A tyrosine at the start of a helix, on a surface rich in arginines, marks the site where this antibody Fv is modelled against its target, a DUF2384 domain-containing protein from a Chloroflexota bacterium. Every structure and binding outcome described here is computed rather than measured.

Target sequence: MTVASPYADEVRRVRALGIETGDIARATGAAMATVTSWIRSERRPSAGYRDRLMDLVAIVDRLATTMDEAYVPLWLNKPIPALGDERPLIAIRKGRYRDVSRLVAELENSSFA

Starting Fv, numbered sequentially along each chain: VH: EVKLHQSGAELVNPGASVKISCKAPGYSITEYFIEWVKQRPGHGLEWIGEIDPEYGFTNYNEKFKDKATFTADTSSNTAYMQLSSLTSDDSAVYYCAKGGEFYWGQGTTVTVSS VL: DIELTQSPSSMYASLGERVTITCKASQDIEEFLNWFQQKPGKSPKTLIYHADVLADGVPSRFSGSGSGQDYSLIISSLEFEDMGIYYCLQEYSNPFTFGGGTKLELK

In the starting model, that tyrosine, target Tyr49, lies against heavy-chain Tyr32 and Phe33. CDR-H2 follows the target from Arg43 to Arg50, while the light chain covers the target's Arg26, Ala31 and Met32 and reaches across to its Arg87, Ile90 and Arg93. Each mutant is made from and compared with the parent, meaning the best design so far.

The first mutant combines heavy-chain E54Y with light-chain F96W, and predicted binding is greatly reduced. Heavy-chain Glu54 forms a salt bridge with target Arg50 and a hydrogen bond to the backbone of target Ala47, whereas tyrosine only grazes target Ser46. The tryptophan rests on target Ala31 as the phenylalanine does, so the lost carboxylate is the likelier cause.

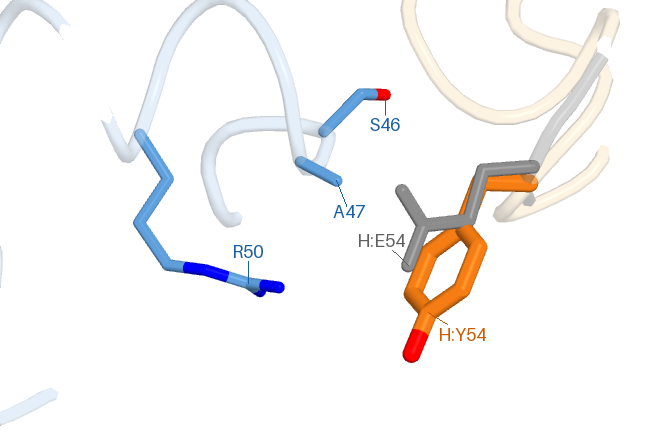
Heavy-chain E54Y, with the old side chain in gray, the new one in orange, and target Ser46, Ala47 and Arg50 in blue. Dashes in these pictures mark polar contacts in a single prediction; only those that persist from model to model count as bonds in the text.

Light-chain E30Q and V53S together have a negative predicted effect. Light-chain position 30 loses its backbone hydrogen bond to target Arg26. Serine still meets target Ile90, but a small polar group is probably a poorer partner for isoleucine than valine is. New backbone hydrogen bonds to target Arg93 and Lys94 do not compensate.

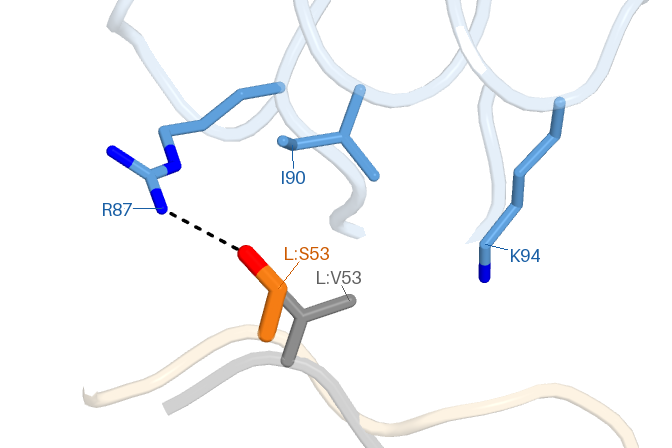
Light-chain V53S with target Arg87, Ile90 and Lys94.

With heavy-chain F57D and G99Q, predicted binding is essentially unchanged. The aspartate stays against target Arg43 and adds a salt bridge. The glutamine reaches target Ala30 and Ala31, hydrogen bonding to the latter's backbone and to target Thr34 and Tyr49. The contacts do not explain why these additions bring no gain.

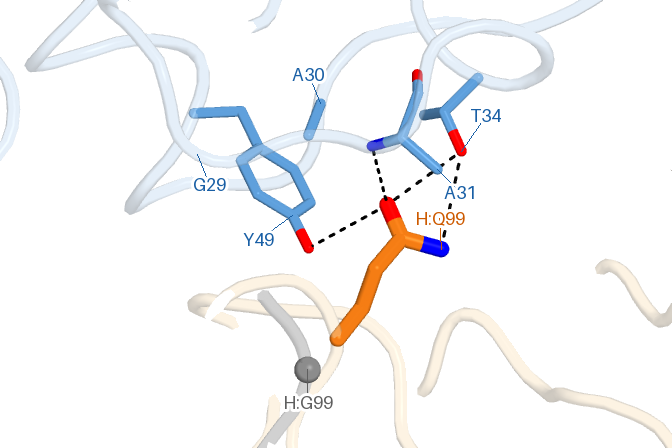
Heavy-chain G99Q with target Ala30, Ala31, Thr34 and Tyr49.

Heavy-chain Y32L and F57K reduce predicted binding sharply. The parent's rings lie against target Gly48 and Tyr49, and against target Arg43, respectively, but the mutant cannot be placed reliably. Losing aromatic surface or bringing lysine near arginine could each be responsible.

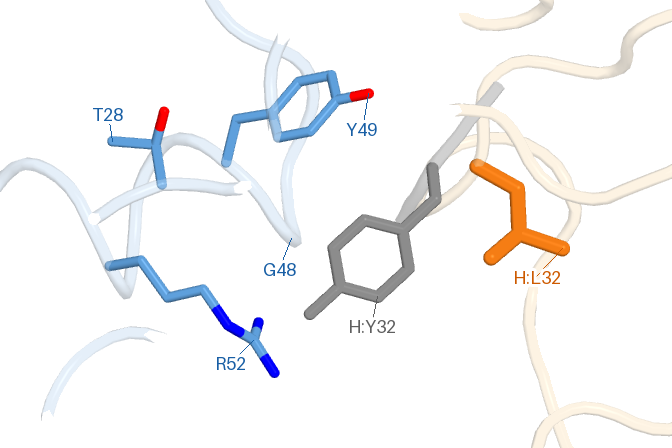
Heavy-chain Y32L with target Gly48, Tyr49 and Arg52.

For heavy-chain Y32V with light-chain F32L, the predicted effect is strongly negative. The swaps remove the ring beside target Tyr49 and the one covering target Gly22, Ala25 and Met32. Smaller aliphatic groups may fill these spaces poorly, though there is no dependable model of the complex to check.

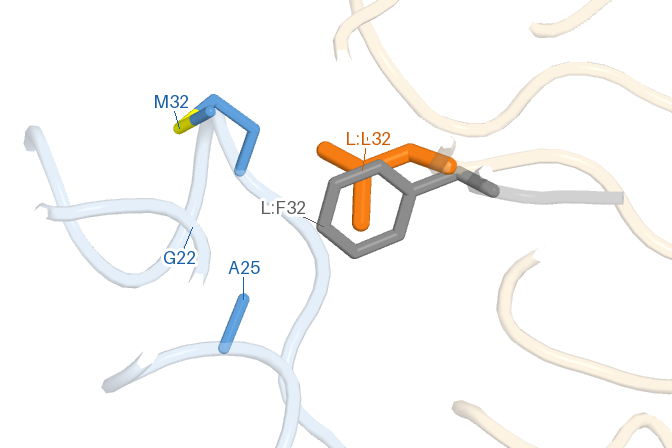
Light-chain F32L with target Gly22, Ala25 and Met32.

Pairing heavy-chain Y55P with light-chain V53Y leaves predicted binding much reduced. The original residues contact target Arg44 and Ile90, respectively, and how the mutant docks is uncertain. Proline might distort CDR-H2, or tyrosine might be too bulky for the valine's place.

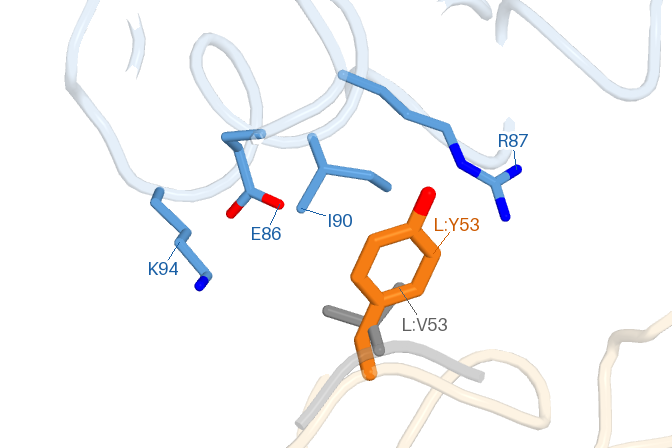
Light-chain V53Y with target Arg87, Ile90 and Lys94.

Heavy-chain F57E plus light-chain E30Q has a roughly neutral predicted effect. Glutamate keeps the contact with target Arg43 and pairs with its charge, and this time the glutamine retains the backbone hydrogen bond to target Arg26. That points tentatively to light-chain V53S as the costly swap in the second mutant.

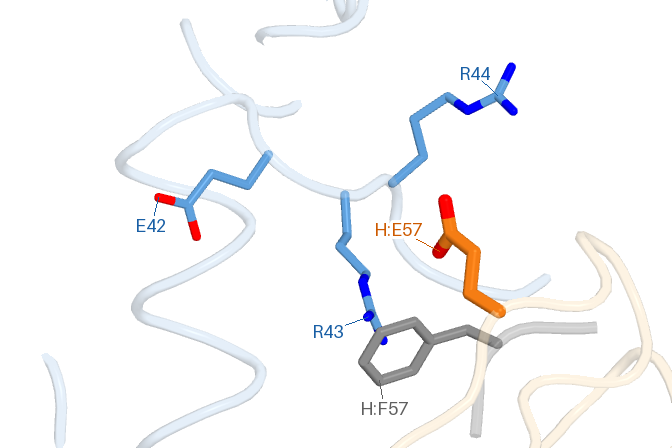
Heavy-chain F57E with target Glu42, Arg43 and Arg44.

When heavy-chain N59Y accompanies light-chain V53D, predicted binding is greatly reduced. The tyrosine gives up asparagine's faint contact with target Arg43. The aspartate gains a salt bridge to target Arg87 but sets a charge against hydrophobic target Ile90, which may cost more than the bridge returns. Heavy-chain Glu101 also loses its salt bridge to target Arg93.

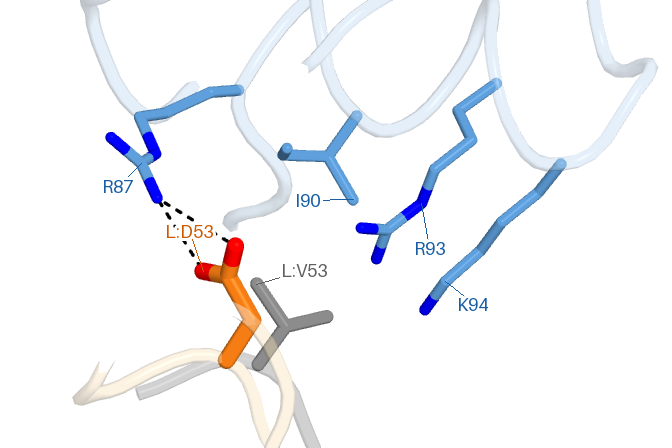
Light-chain V53D with target Arg87, Ile90 and Arg93.

Heavy-chain N59E and light-chain Y49W leave predicted binding about where it was. The glutamate forms a salt bridge with target Arg43, and the tryptophan, a framework residue, extends the contact at target Arg93 to Lys94. Contacts with such flexible side chains may be worth little when water competes for them.

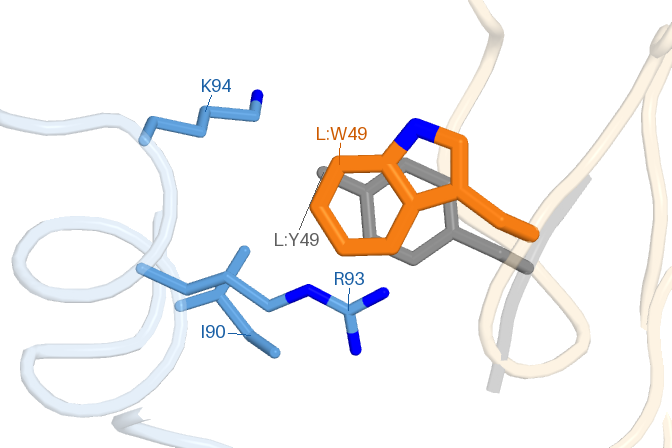
Light-chain Y49W with target Ile90, Arg93 and Lys94.

The predicted effect of heavy-chain T30K with E54Y is strongly negative. Lysine, like threonine, only skims target Ser46 and Ala47, while the tyrosine again forfeits the bonds to target Ala47 and Arg50. The same loss alongside a different partner swap strengthens the case that heavy-chain Glu54 matters.

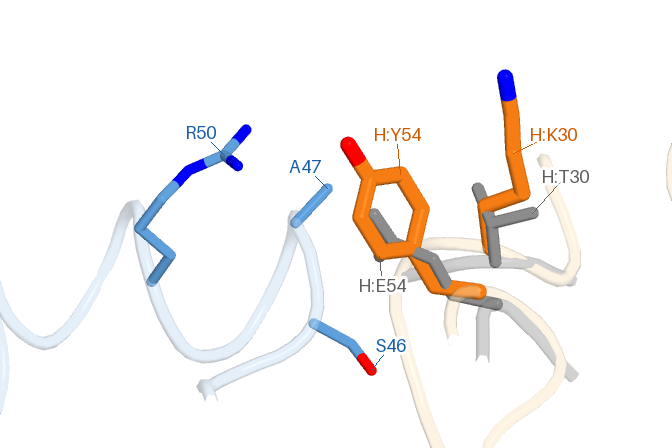
Heavy-chain E54Y and T30K with target Ser46, Ala47 and Arg50.

After heavy-chain F57Q and G100Y, predicted binding is effectively unchanged. Glutamine maintains the contact with target Arg43. Where glycine offers almost nothing, tyrosine lies against target Gly29 and Arg93 and hydrogen bonds to target Arg52 and Arg93. However, heavy-chain Glu101 loses its salt bridge to that same Arg93, possibly cancelling the gain.

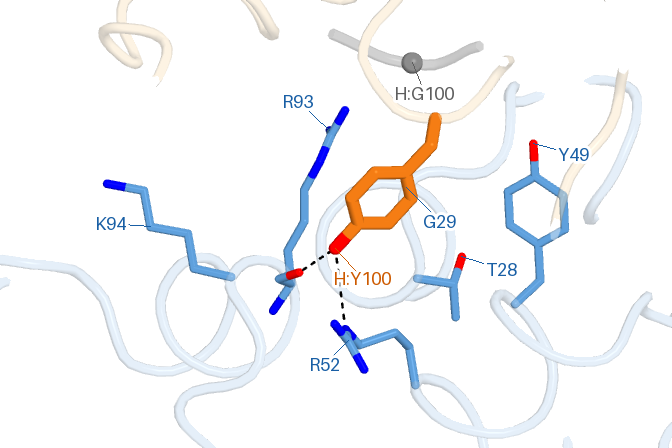
Heavy-chain G100Y with target Gly29, Arg52 and Arg93.

Heavy-chain E31G and G100L, still made on the starting design, improve predicted binding. The new glycine keeps the backbone-to-backbone hydrogen bond with target Gly48 and adds one with target Tyr49, perhaps because it lets CDR-H1 settle closer. Leucine leans on target Arg93 and makes a backbone hydrogen bond to it. Either swap could account for the gain, and both carry forward in the new parent.

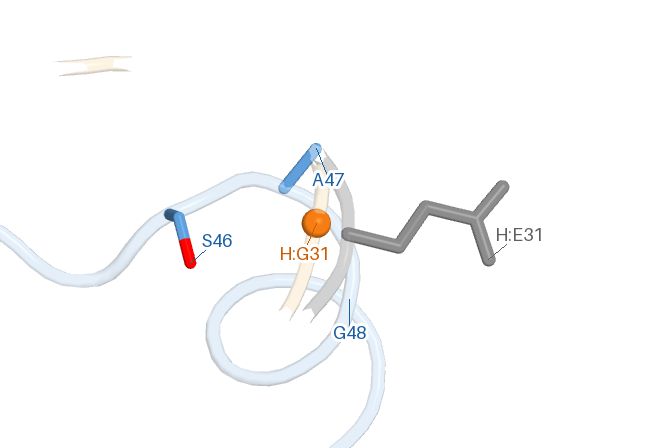
Heavy-chain E31G with target Ser46, Ala47 and Gly48.

Adding heavy-chain F33P and G99R has a positive predicted effect. Proline stays against target Tyr49, although the backbone hydrogen bond there is gone. Arginine, replacing a glycine with no stable contact, hydrogen bonds to target Tyr49 and the backbone of target Gly29. The smaller proline may make room for it, but neither swap is tested alone.

The surroundings shift too. Heavy-chain Glu50 forms a salt bridge with target Arg43, replacing hydrogen bonds from heavy-chain Thr58 and Asn59, and heavy-chain Gly31 loses its bond to target Tyr49. Light-chain Glu91 now meets target Ala31 and bonds backbone to backbone with target Met32. This mutant becomes the parent.

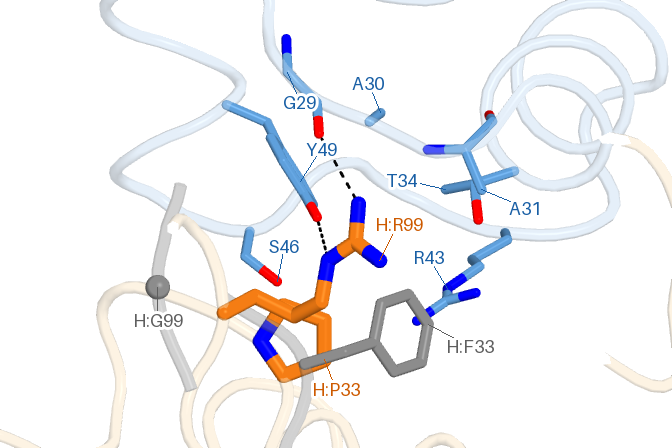
Heavy-chain F33P and G99R with target Gly29, Arg43 and Tyr49.

With heavy-chain P33L and D52N, predicted binding is reduced. Leucine still contacts target Tyr49, but heavy-chain Arg99 no longer hydrogen bonds to it. Asparagine fails to keep aspartate's hydrogen bond to target Ser46, plausibly because a neutral amide is a weaker acceptor. The salt bridge from heavy-chain Glu50 to target Arg43 also disappears.

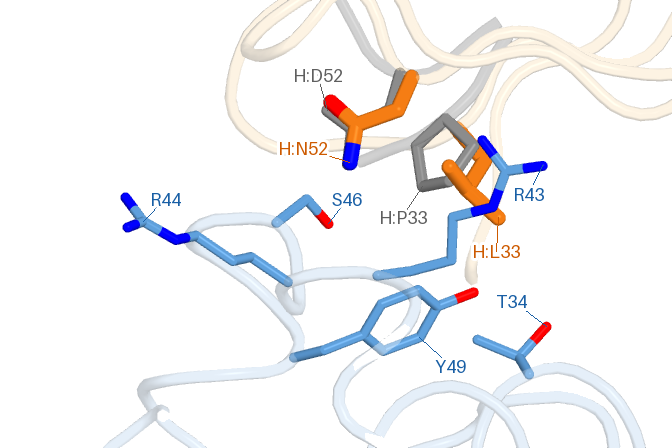
Heavy-chain P33L and D52N with target Arg43, Ser46 and Tyr49.

Light-chain E30Y and E91F give a large negative predicted effect. Tyrosine preserves the backbone hydrogen bond to target Arg26, so suspicion falls on phenylalanine, which loses the bond to target Met32 and scarcely reaches target Ala31. Heavy-chain Glu50 and Asp52 also lose their bonds to the target, suggesting that the ring disturbs both chains.

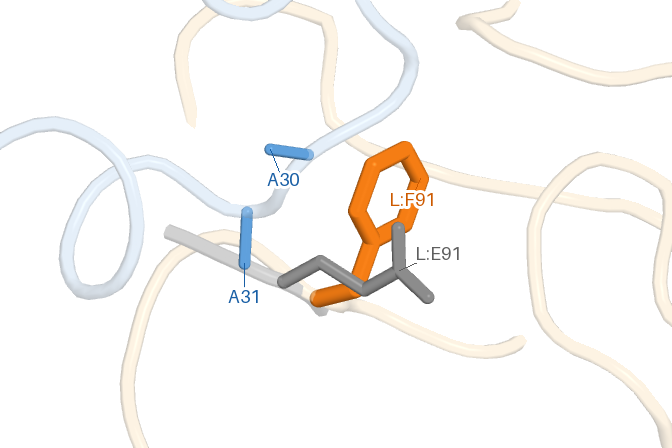
Light-chain E91F with target Ala30 and Ala31.

Combining heavy-chain P33L with light-chain E91Y reduces predicted binding severely. The new residues still contact target Tyr49 and Ala31, respectively, but the backbone bond to target Met32 is lost. So are the links from heavy-chain Arg99 to target Gly29 and from heavy-chain Glu50 to target Arg43. The added bulk may crowd the centre of the interface.

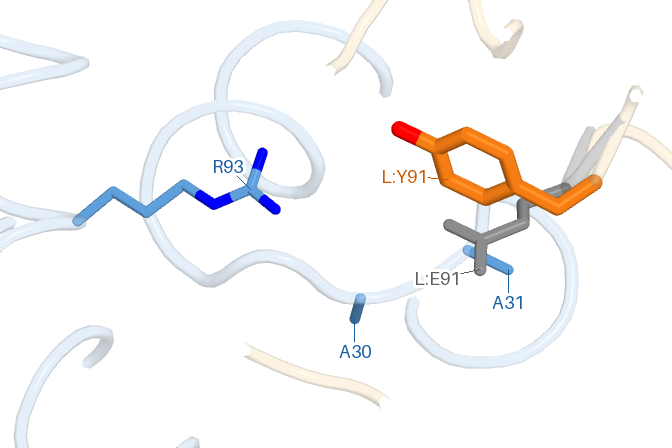
Light-chain E91Y with target Ala30, Ala31 and Arg93.

Heavy-chain L100D with light-chain E30S makes no appreciable difference to predicted binding. Aspartate stays against target Gly29 and exchanges leucine's nonpolar contact with target Arg93 for a salt bridge and a backbone hydrogen bond. Serine loses the backbone bond to target Arg26. The swaps may offset each other or both be minor, and the parent stands.

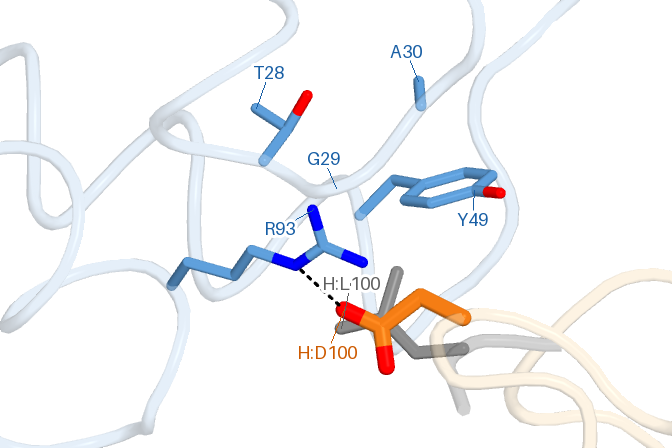
Heavy-chain L100D with target Gly29 and Arg93.

The best design overall carries heavy-chain E31G, F33P, G99R and G100L with the original light chain. Its interface is modelled with confidence, and its predicted binding is greatly improved over the start.

Final sequence: VH: EVKLHQSGAELVNPGASVKISCKAPGYSITGYPIEWVKQRPGHGLEWIGEIDPEYGFTNYNEKFKDKATFTADTSSNTAYMQLSSLTSDDSAVYYCAKRLEFYWGQGTTVTVSS VL: DIELTQSPSSMYASLGERVTITCKASQDIEEFLNWFQQKPGKSPKTLIYHADVLADGVPSRFSGSGSGQDYSLIISSLEFEDMGIYYCLQEYSNPFTFGGGTKLELK

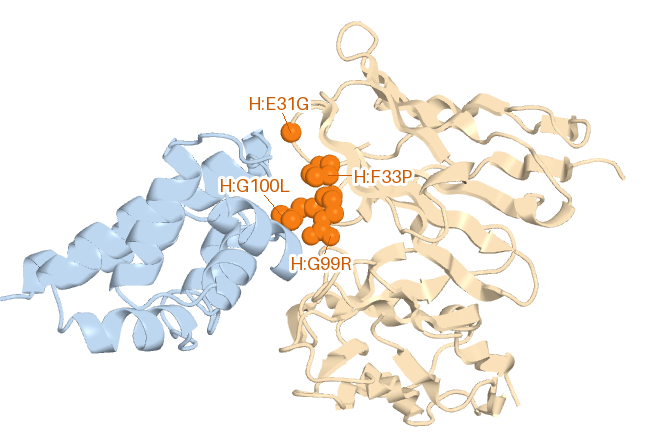
The final complex, with the target in pale blue, the binder in pale orange and the side chains that differ from the start as orange spheres.

The predictions favor a binder that fits closely around target Tyr49, with an aromatic ring at heavy-chain 32, compact glycine and proline on either side, and heavy-chain Arg99 donating hydrogen bonds. Heavy-chain Leu100 suits target Gly29 and Arg93, though aspartate appears tolerable there. The basic surroundings call for well-placed acids, above all heavy-chain Glu54 at target Arg50, supported by heavy-chain Glu50 at target Arg43 and heavy-chain Asp52 at target Ser46. On the other side, the favored arrangement keeps aromatic light-chain Phe32 over target Ala25 and Met32, small nonpolar light-chain Val53 against target Ile90, and light-chain Glu91 beside target Ala31.

Heavy-chain 57 and light-chain 30 accept some variety, and extra salt bridges do not reliably help. Because the swaps all come in pairs, individual preferences remain inferences. With that limit, the predictions argue against aromatic residues at heavy-chain 54 or light-chain 91, aliphatic replacements at position 32 of either chain, leucine at heavy-chain 33, proline at heavy-chain 55, and polar or bulky groups at light-chain 53.